Antibody recognition of a RelE/ParE family toxin

The target was a type II toxin-antitoxin system toxin of the RelE/ParE family, from Pseudomonadota. Its site spanned a helical face, a neighbouring loop and several strands, mixing charged side chains with nonpolar patches. The binder was an antibody Fv, numbered here sequentially along each chain. All structures and binding effects described below were inferred by computation, and none was observed in experiment.

Target sequence: MNEIVWHNRARKQMKKIPNQYREAIFNDIDRLATFPQCVSLDLKELKNHRYDYRLRVGRYRIMFDFDDGIKIIEIQEVKKRDERTY

Starting design: VH: EVQLVESGGGLVQPGGSLRLSCAASGFDFDDYPMNWVRQAPGKGLEWVSYILTSNTFKYYADSVKGRFTISRDNAKNSLYLQMNSLRAEDTAVYYCARLTSLVPGDDDPDDFHYWGQGTLVTVSS VL: DIVMTQSPLSLPVTPGEPASISCRSSQSLVTSEGFTMLDWYLQKPGQSPQLLIYLGSNRLSGVPDRFSGSGSGTDFTLKISRVEAEDVGVYYCMQSLGYLTFGQGTRLEIK

Backbone model:
């Protein structure tokens, strides 16, 4: 079981998110306790990036790092997806 | 539009090997974890395997552990299932699936589930 | 693994009448945030599965409102308020709390 810790920046970013989306984000972040065995989460491994992983929750992207040695997941940023036409 | 197209199914004898492929198009394949799900003739759905967005993290149902290997080639937008030591009970239609997490009220196609048409594997003496 | 058990396995229904399908899990599918990690699929004859209901009770866009999902903890129900001919097929519940597992399926047929 991984411990979830929050960078101060990410904690502040979460407070700006409307409540309905925040609940879904918390739900999926809490399920990272079983990372990397959480097979229903929308996860991406990041290469050549300052963060190790991205979790997608609806329109939001959660950047996190995983330290397997001490079983800690650190939530680094919570950002809305780019709103440009895709 | 999103398409997943499986291939490589066929008739194989018990103990044999077979490699399934799934060609993905219409989305950024390397952004998504992928699944194999199978369905024996006249039976229900059984999850088989999952792979994250690289070849690093792979998970298997107990029924296939040690015999099946999931892999992906993101440059070719392709998902694979190497099946070794096949048994009669592995006879099934094998589906490639993108089973992305949804949120309440989700209307974003990037979050929708997609399944291929399936490819039939028959293991028979 | 989380075991999913469906009943009935066969469900003949007269058109226009309601249908109810049960699904039971071997452990609670409700997260600490109150989300139910259960989906319902329909597999129409000759087709791949299609998602109907996610997170216990949320209809996917385009699914008719005659379909509804409900349930708590370990017991879940899919209801069709008035069955139509296009509803024929096999219905599966699936849990996404752990490794994905499906119920055995319920074949809905028009009699």
């Amino acid at each position: 079981m991984n411990e979830i810790v929050w960078h101060n920046r990410a904690r502040k970013q979460m407070k700006k998110i409307p409540n309905q989306y925040r609940e879904a984000i918390f739900n999926d972040i809490d399920r990272l306790a079983t990372f990397p065995q959480c097979v229903s989460l929308d996860l991406k491994e990041l290469k050549n990036h300052r963060y190790d992983y991205r979790l997608r929750v609806g329109r939001y992207r959660i950047m996190f790092d995983f330290d397997d040695g001490i079983k800690i997941i650190e939530i680094q940023e919570v950002k809305k997806r780019d709103e440009r036409t895709y | 539009e999103v398409q997943l197209v499986e291939s490589g199914g066929g008739l194989v004898q018990p103990g044999g090997s077979l490699r399934l492929s799934c060609a993905a198009s219409g989305f950024d394949f390397d952004d998504y974890p992928m699944n194999w799900v199978r369905q024996a003739p006249g039976k229900g759905l059984e999850w088989v395997s999952y792979i994250l967005t690289s070849n690093t993290f792979k998970y298997y149902a107990d029924s296939v552990k040690g015999r099946f290997t999931i892999s992906r080639d993101n440059a070719k937008n392709s998902l694979y299932l190497q099946m070794n030591s096949l048994r009669a009970e592995d006879t099934a239609v094998y589906y490639c699936a993108r089973l992305t997490s949804l949120v309440p009220g989700d209307d974003d196609p990037d979050d929708f589930h997609y399944w291929g048409q399936g490819t039939l594997v028959t293991v028979s003496s | 693994d989380i075991v999913m058990t469906q009943s009935p396995l066969s469900l003949p229904v007269t058109p226009g009448e309601p249908a109810s399908i049960s699904c039971r899990s071997s452990q609670s599918l409700v997260t600490s945030e109150g989300f139910t990690m259960l989906d319902w699929y329909l597999q129409k004859p000759g087709q791949s599965p299609q998602l109907l209901i996610y997170l216990g009770s949320n209809r996917l866009s385009g699914v008719p409102d005659r379909f509804s999902g409900s349930g708590s903890g370990t017991d879940f129900t899919l209801k069709i308020s008035r069955v139509e001919a296009e509803d024929v097929g096999v219905y599966y519940c699936m849990q996404s709390l752990g490794y994905l597992t499906f119920g055995q399926g319920t074949r809905l047929e028009i009699k």

1. With valine in place of heavy-chain Thr53 and glutamate in place of light-chain Tyr99, predicted binding worsened greatly. The threonine, in CDR-H2, had hydrogen-bonded to both the backbone and side chain of target Glu45. Valine, similar in shape but lacking a hydroxyl, only rested against target Leu43 and Lys44, and neighbouring heavy-chain Ser54 lost its backbone bond to Glu45. In CDR-L3, glutamate gave up most of the tyrosine's contact with target Val39. Either loss could have mattered.

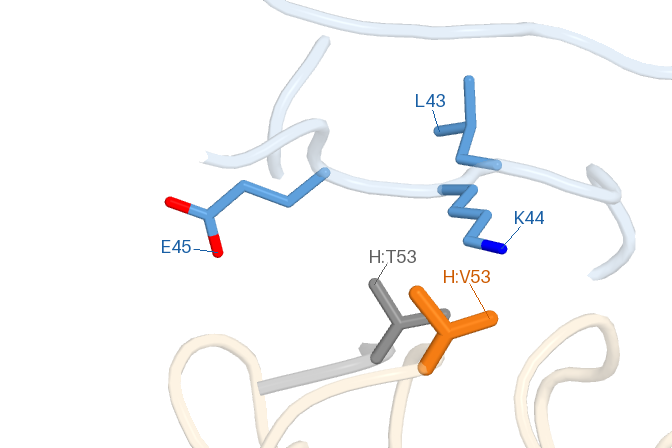
Valine in place of heavy-chain Thr53 beside target Leu43, Lys44 and Glu45, with the old side chain gray, the new one orange and target residues blue. Each close-up shows one of several predicted models, with close polar atoms joined by dashes; the description keeps to bonds found in a majority of the models.

2. The computed outcome of valine in place of heavy-chain Thr53, together with arginine in place of light-chain Ser32, was a large loss of binding. Position 53 again lost its hydrogen bonds to target Glu45, while the arginine, like the serine in CDR-L1, only grazed target Asp30. The valine was therefore the likelier cause.

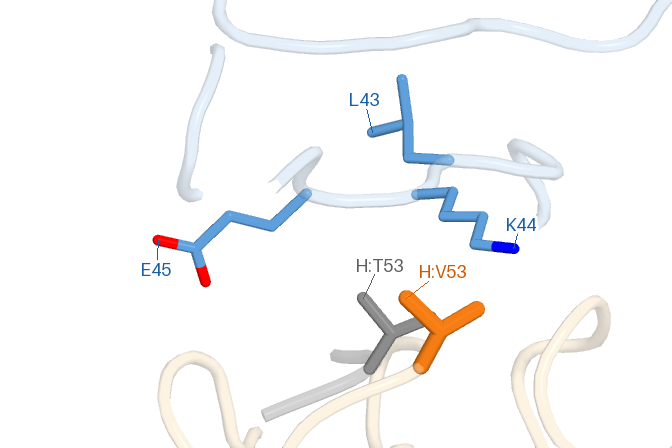
Valine in place of heavy-chain Thr53, with target Leu43, Lys44 and Glu45.

3. As a result of leucine in place of heavy-chain Tyr50 and tyrosine in place of heavy-chain Thr53, predicted affinity decreased sharply. The original CDR-H2 residues had lain against target Val39 and bonded to target Glu45, respectively. The variant could not be placed reliably on the target, so its contacts offered no explanation.

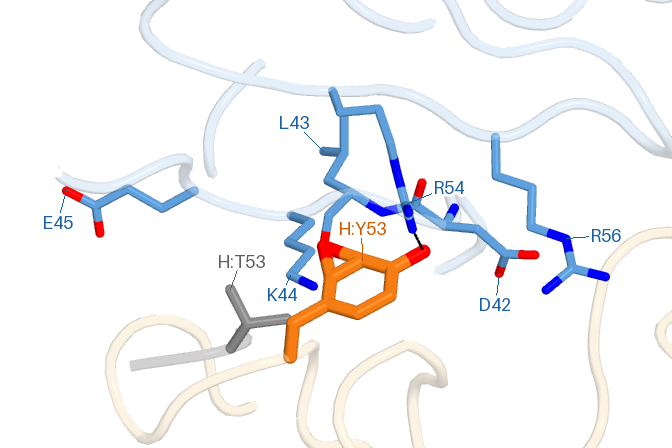
Tyrosine in place of heavy-chain Thr53, with target Asp42, Leu43, Lys44, Glu45, Arg54 and Arg56.

4. The prediction for histidine in place of heavy-chain Leu52 was a large loss. Leucine had fitted against target Leu43 and Glu45, whereas histidine touched only Leu43. Heavy-chain Thr53 and Ser54 lost hydrogen bonds to Glu45, although heavy-chain Thr56 gained one. The rigid, polar ring probably disturbed the seating of CDR-H2.

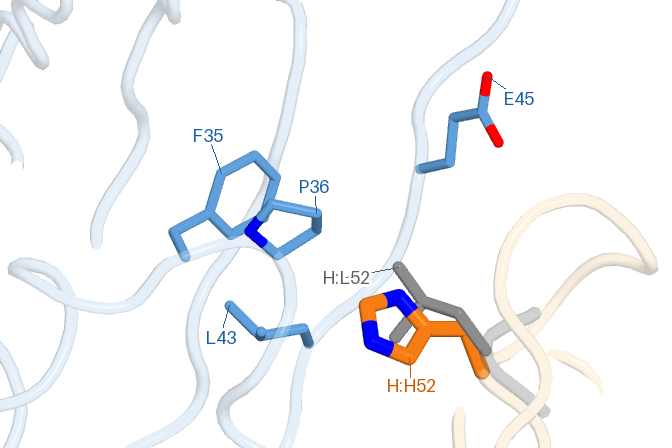
Histidine in place of heavy-chain Leu52, with target Phe35, Pro36, Leu43 and Glu45.

5. Carrying tyrosine in place of heavy-chain Phe57, the antibody was predicted to bind more strongly than the running best. The CDR-H2 ring kept its contacts with target Pro36, Glu45 and Tyr53, and its new hydroxyl hydrogen-bonded to that target tyrosine. Adding a polar bond without sacrificing packing was the likely benefit. This design became the running best.

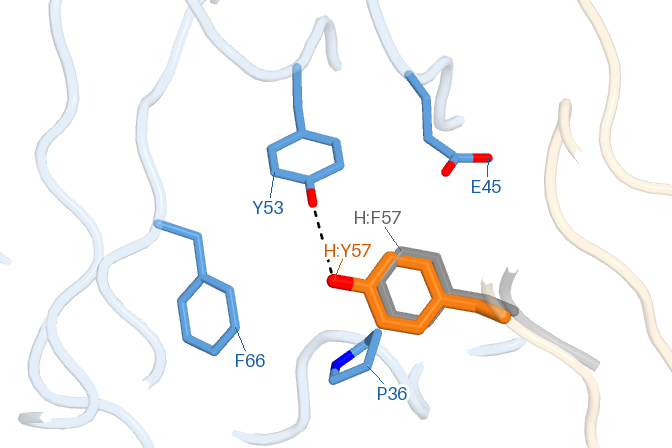
Tyrosine in place of heavy-chain Phe57, with target Pro36, Glu45, Tyr53 and Phe66.

6. Against the running best, proline in place of heavy-chain Asp111 was computed to be about equivalent. The CDR-H3 aspartate had sat near the like charge of target Asp42, and proline made no lasting contact. Nearby, heavy-chain Asp107 gained a salt bridge to target Arg59, while heavy-chain Val103 left target Ala24. These effects may have cancelled, and the change was not kept.

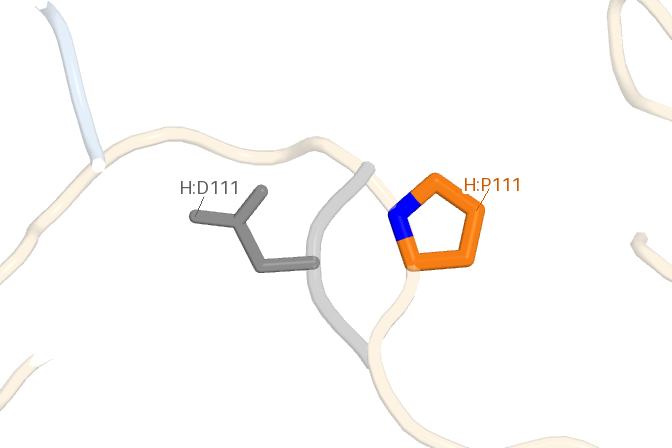
Proline in place of heavy-chain Asp111, with the old binder laid onto the new pose and no target residue close enough to be drawn.

7. Predicted binding with leucine in place of light-chain Ser96 held steady. This CDR-L3 residue bonded to target Arg31 and Ser40 through its backbone, which may explain why a different side chain was tolerated. Leucine added contact with Ser40 to no evident benefit, and serine was retained.

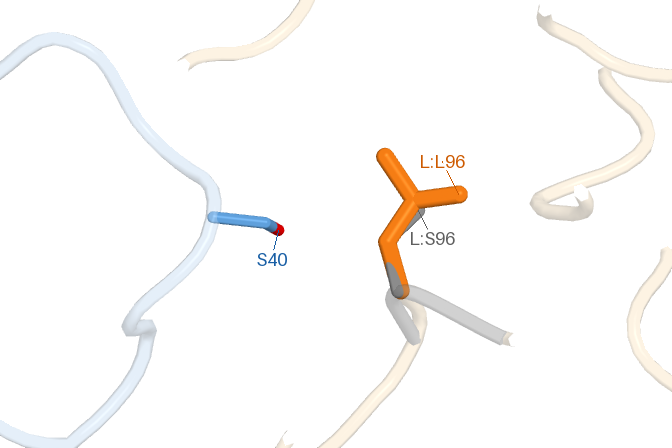
Leucine in place of light-chain Ser96, with target Ser40.

8. The modelled outcome of arginine in place of heavy-chain Thr100 and tyrosine in place of heavy-chain Asp108, both in CDR-H3, was a loss of binding. Arginine kept the threonine's contact with target Asp42 and added a salt bridge to it, but brought positive charge close to target Arg56. Tyrosine exchanged the aspartate's salt bridge with target Arg81 for a hydrogen bond to target Arg59. Repulsion, the lost bridge or both may have outweighed the gains.

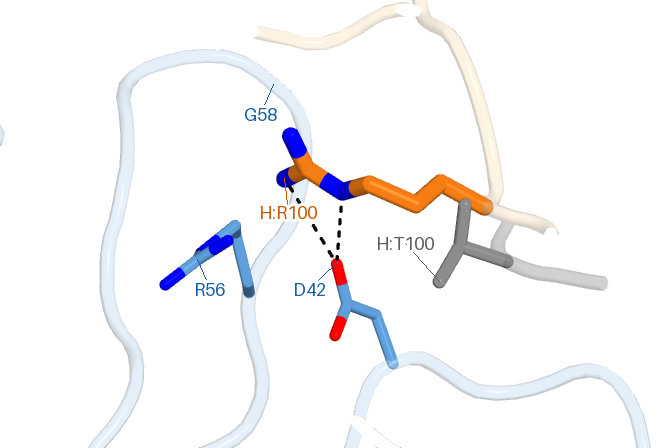
Arginine in place of heavy-chain Thr100, with target Asp42, Arg56 and Gly58.

9. With phenylalanine in place of heavy-chain Leu52 and glutamate in place of light-chain Met37, computed affinity fell steeply. Phenylalanine extended the leucine's contacts to target Lys44 and Tyr53, but heavy-chain Thr53 and Ser54 lost their backbone bonds to target Glu45, again suggesting a poor fit for a ring. Where methionine had simply leaned on target Arg31, glutamate added a salt bridge and a hydrogen bond to target Asn27, yet approached the like charge of target Asp28. More contacts did not make a better design.

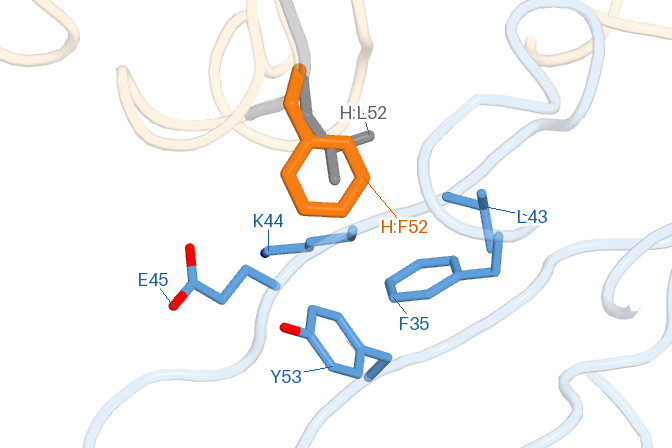
Phenylalanine in place of heavy-chain Leu52, with target Phe35, Leu43, Lys44, Glu45 and Tyr53.

10. The prediction for glutamine in place of heavy-chain Thr100 and phenylalanine in place of light-chain Tyr99 was a gain. Glutamine lay against target Asp42 as threonine had, and phenylalanine preserved the ring's contact with target Gln37 and Val39. These nearly unaltered contacts did not explain the result, and neither change could be credited alone. Both were carried into the new running best.

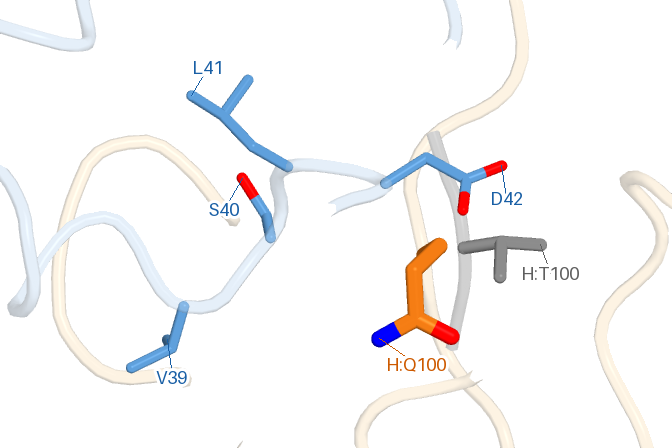
Glutamine in place of heavy-chain Thr100, with target Val39, Ser40, Leu41 and Asp42.

11. Carrying glutamate in place of heavy-chain Leu52 and tryptophan in place of light-chain Leu97, the antibody was expected to bind far more weakly than the running best. No trustworthy bound arrangement emerged. A carboxylate would plausibly be unwelcome beside target Leu43 and Glu45, but the bulky tryptophan might also have upset the backbone bond from CDR-L3 to target Arg31.

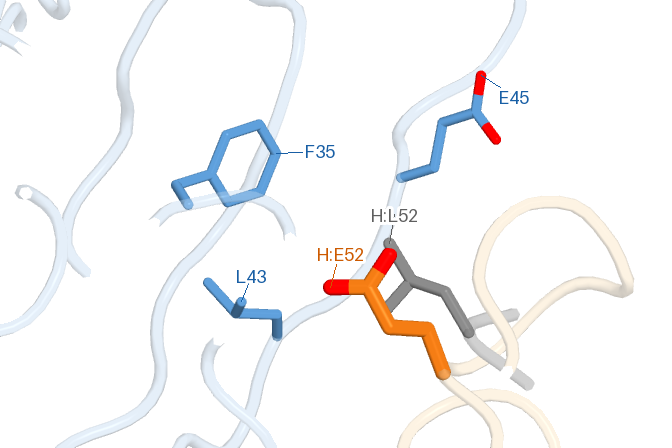
Glutamate in place of heavy-chain Leu52, with target Phe35, Leu43 and Glu45.

12. Compared with the running best, methionine in place of heavy-chain Leu52 with threonine in place of heavy-chain Ser54 was predicted to be stronger. Methionine kept the contacts with target Leu43 and Glu45 and also reached target Phe35 and Pro36. Threonine preserved the serine's hydrogen bonds to Glu45 while adding packing against it. A flexible, nonpolar chain seemed to fill the space without unseating the loop, though the changes were not tested separately. The pair entered the running best.

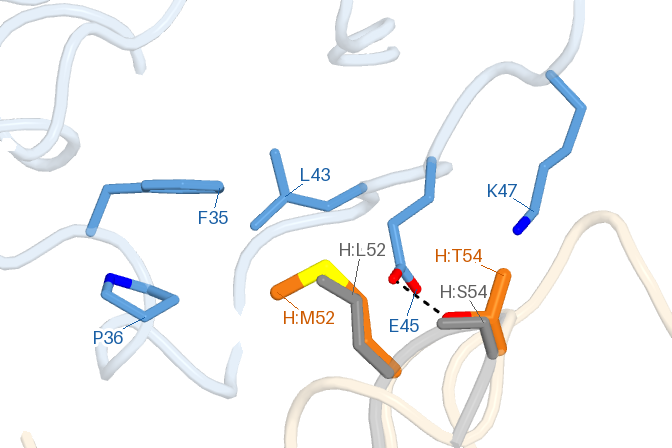
Methionine in place of heavy-chain Leu52 and threonine in place of heavy-chain Ser54, with target Phe35, Pro36, Leu43, Glu45 and Lys47.

13. Modelled binding with serine in place of light-chain Leu100 worsened greatly, and the complex could not be predicted with confidence. The leucine had only brushed target Val39, too little to account for the loss. It may instead have supported CDR-L3 or the pairing of the antibody chains.

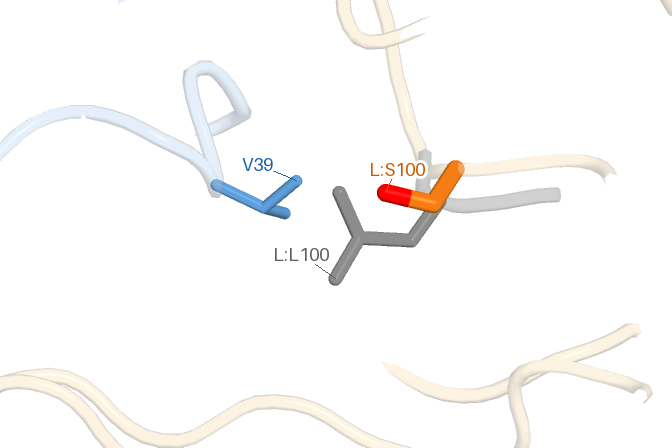
Serine in place of light-chain Leu100, with target Val39.

14. The computed outcome of arginine in place of light-chain Ser32 was no real change in binding. Like serine, arginine scarcely reached target Asp30, and no salt bridge formed. Although obtained on a later design, this result supported blaming the valine in trial 2. Serine stayed.

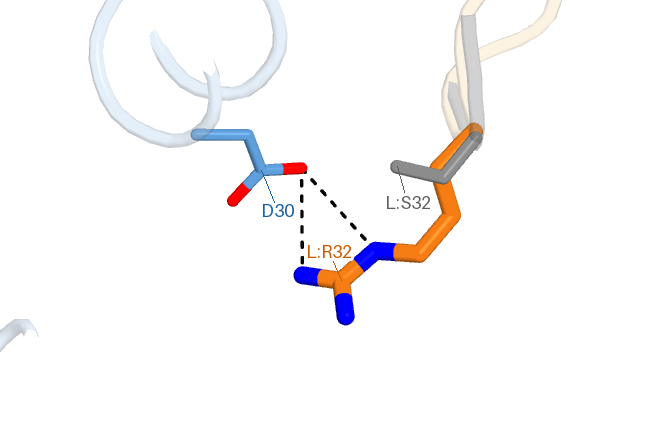
Arginine in place of light-chain Ser32, with target Asp30.

15. As a result of serine in place of light-chain Thr31, predicted affinity decreased greatly. Serine kept the CDR-L1 hydrogen bond to target Asn27 but lost the packing against it, and a new bond from light-chain Ser32 to target Asp30 did not compensate. The threonine's methyl group probably helped seat the loop on the helix.

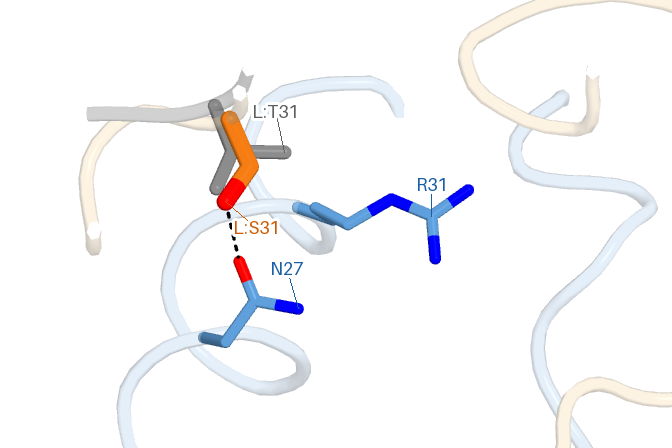
Serine in place of light-chain Thr31, with target Asn27 and Arg31.

16. The prediction for aspartate in place of light-chain Phe35 was a large loss. The CDR-L1 ring had covered target Glu23, Ala24 and Asn27. Aspartate reached only Asn27, to which it hydrogen-bonded. Despite this and other new polar bonds, a short acidic side chain appeared a poor substitute for broad nonpolar cover.

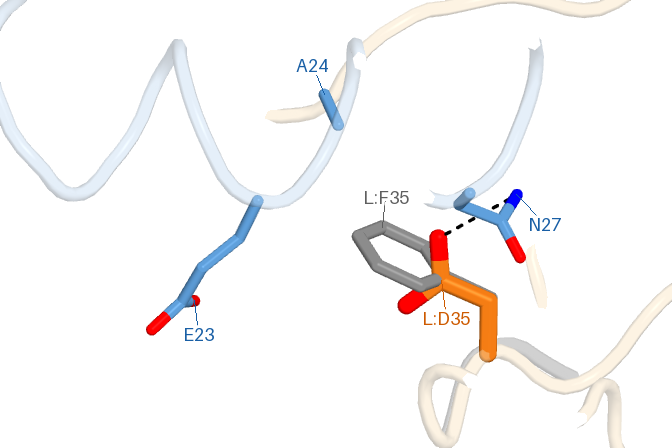
Aspartate in place of light-chain Phe35, with target Glu23, Ala24 and Asn27.

17. Carrying alanine in place of heavy-chain Tyr57 and leucine in place of heavy-chain Asp111, the antibody was predicted to bind far more weakly than the running best. Alanine lost the ring's packing and its hydrogen bond to target Tyr53, and heavy-chain Met52 withdrew from target Phe35 and Pro36. Leucine touched target Arg56 and Gly58, but gave up the salt bridge that aspartate made with Arg56 in this design. Since position 111 had tolerated proline, the missing ring was the likelier cause.

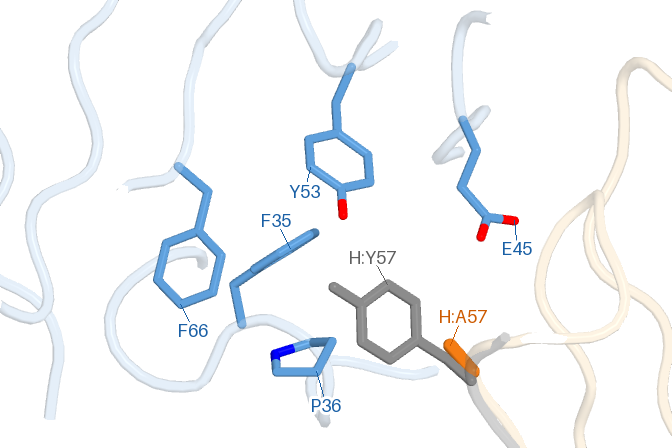
Alanine in place of heavy-chain Tyr57, with target Phe35, Pro36, Glu45, Tyr53 and Phe66.

The best design overall came from trial 12 and carried heavy-chain Met52, Thr54, Tyr57 and Gln100 with light-chain Phe99. It was predicted to bind far better than the start, through a confidently modelled interface in which Gln100 also hydrogen-bonded to the backbone of target Val39 and Leu41.

Final design: VH: EVQLVESGGGLVQPGGSLRLSCAASGFDFDDYPMNWVRQAPGKGLEWVSYIMTTNTYKYYADSVKGRFTISRDNAKNSLYLQMNSLRAEDTAVYYCARLQSLVPGDDDPDDFHYWGQGTLVTVSS VL: DIVMTQSPLSLPVTPGEPASISCRSSQSLVTSEGFTMLDWYLQKPGQSPQLLIYLGSNRLSGVPDRFSGSGSGTDFTLKISRVEAEDVGVYYCMQSLGFLTFGQGTRLEIK

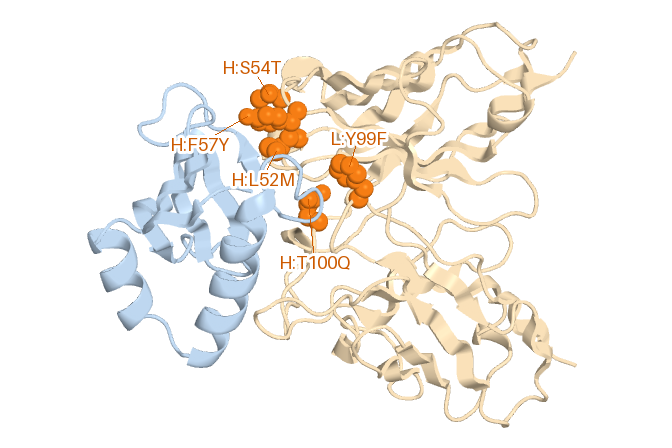
The whole final complex, with the target pale blue, the binder pale orange and side chains that differ from the start as orange spheres.

The predictions favored a binder anchored on target Glu45 by small hydroxyl-bearing residues at heavy-chain 53 and 54. Beside them, they favored a flexible nonpolar chain at heavy-chain 52 over target Phe35, Pro36 and Leu43, and tyrosine at heavy-chain 57 to bond with target Tyr53. On the helix, they favored light-chain Thr31 against target Asn27 and the ring of light-chain Phe35 across target Glu23 and Ala24. In the loop between these regions, the best design set neutral heavy-chain Gln100 against target Asp42 and aromatic light-chain Phe99 against target Val39, with light-chain Leu100 retained nearby. Light-chain 32 and 96 and heavy-chain 111 tolerated a substitution without benefit. The predictions argued against rings or negative charge at heavy-chain 52, replacing heavy-chain Thr53, trimming side chains that provided packing, and adding salt bridges that brought like charges together, although several of these lessons rested on paired changes.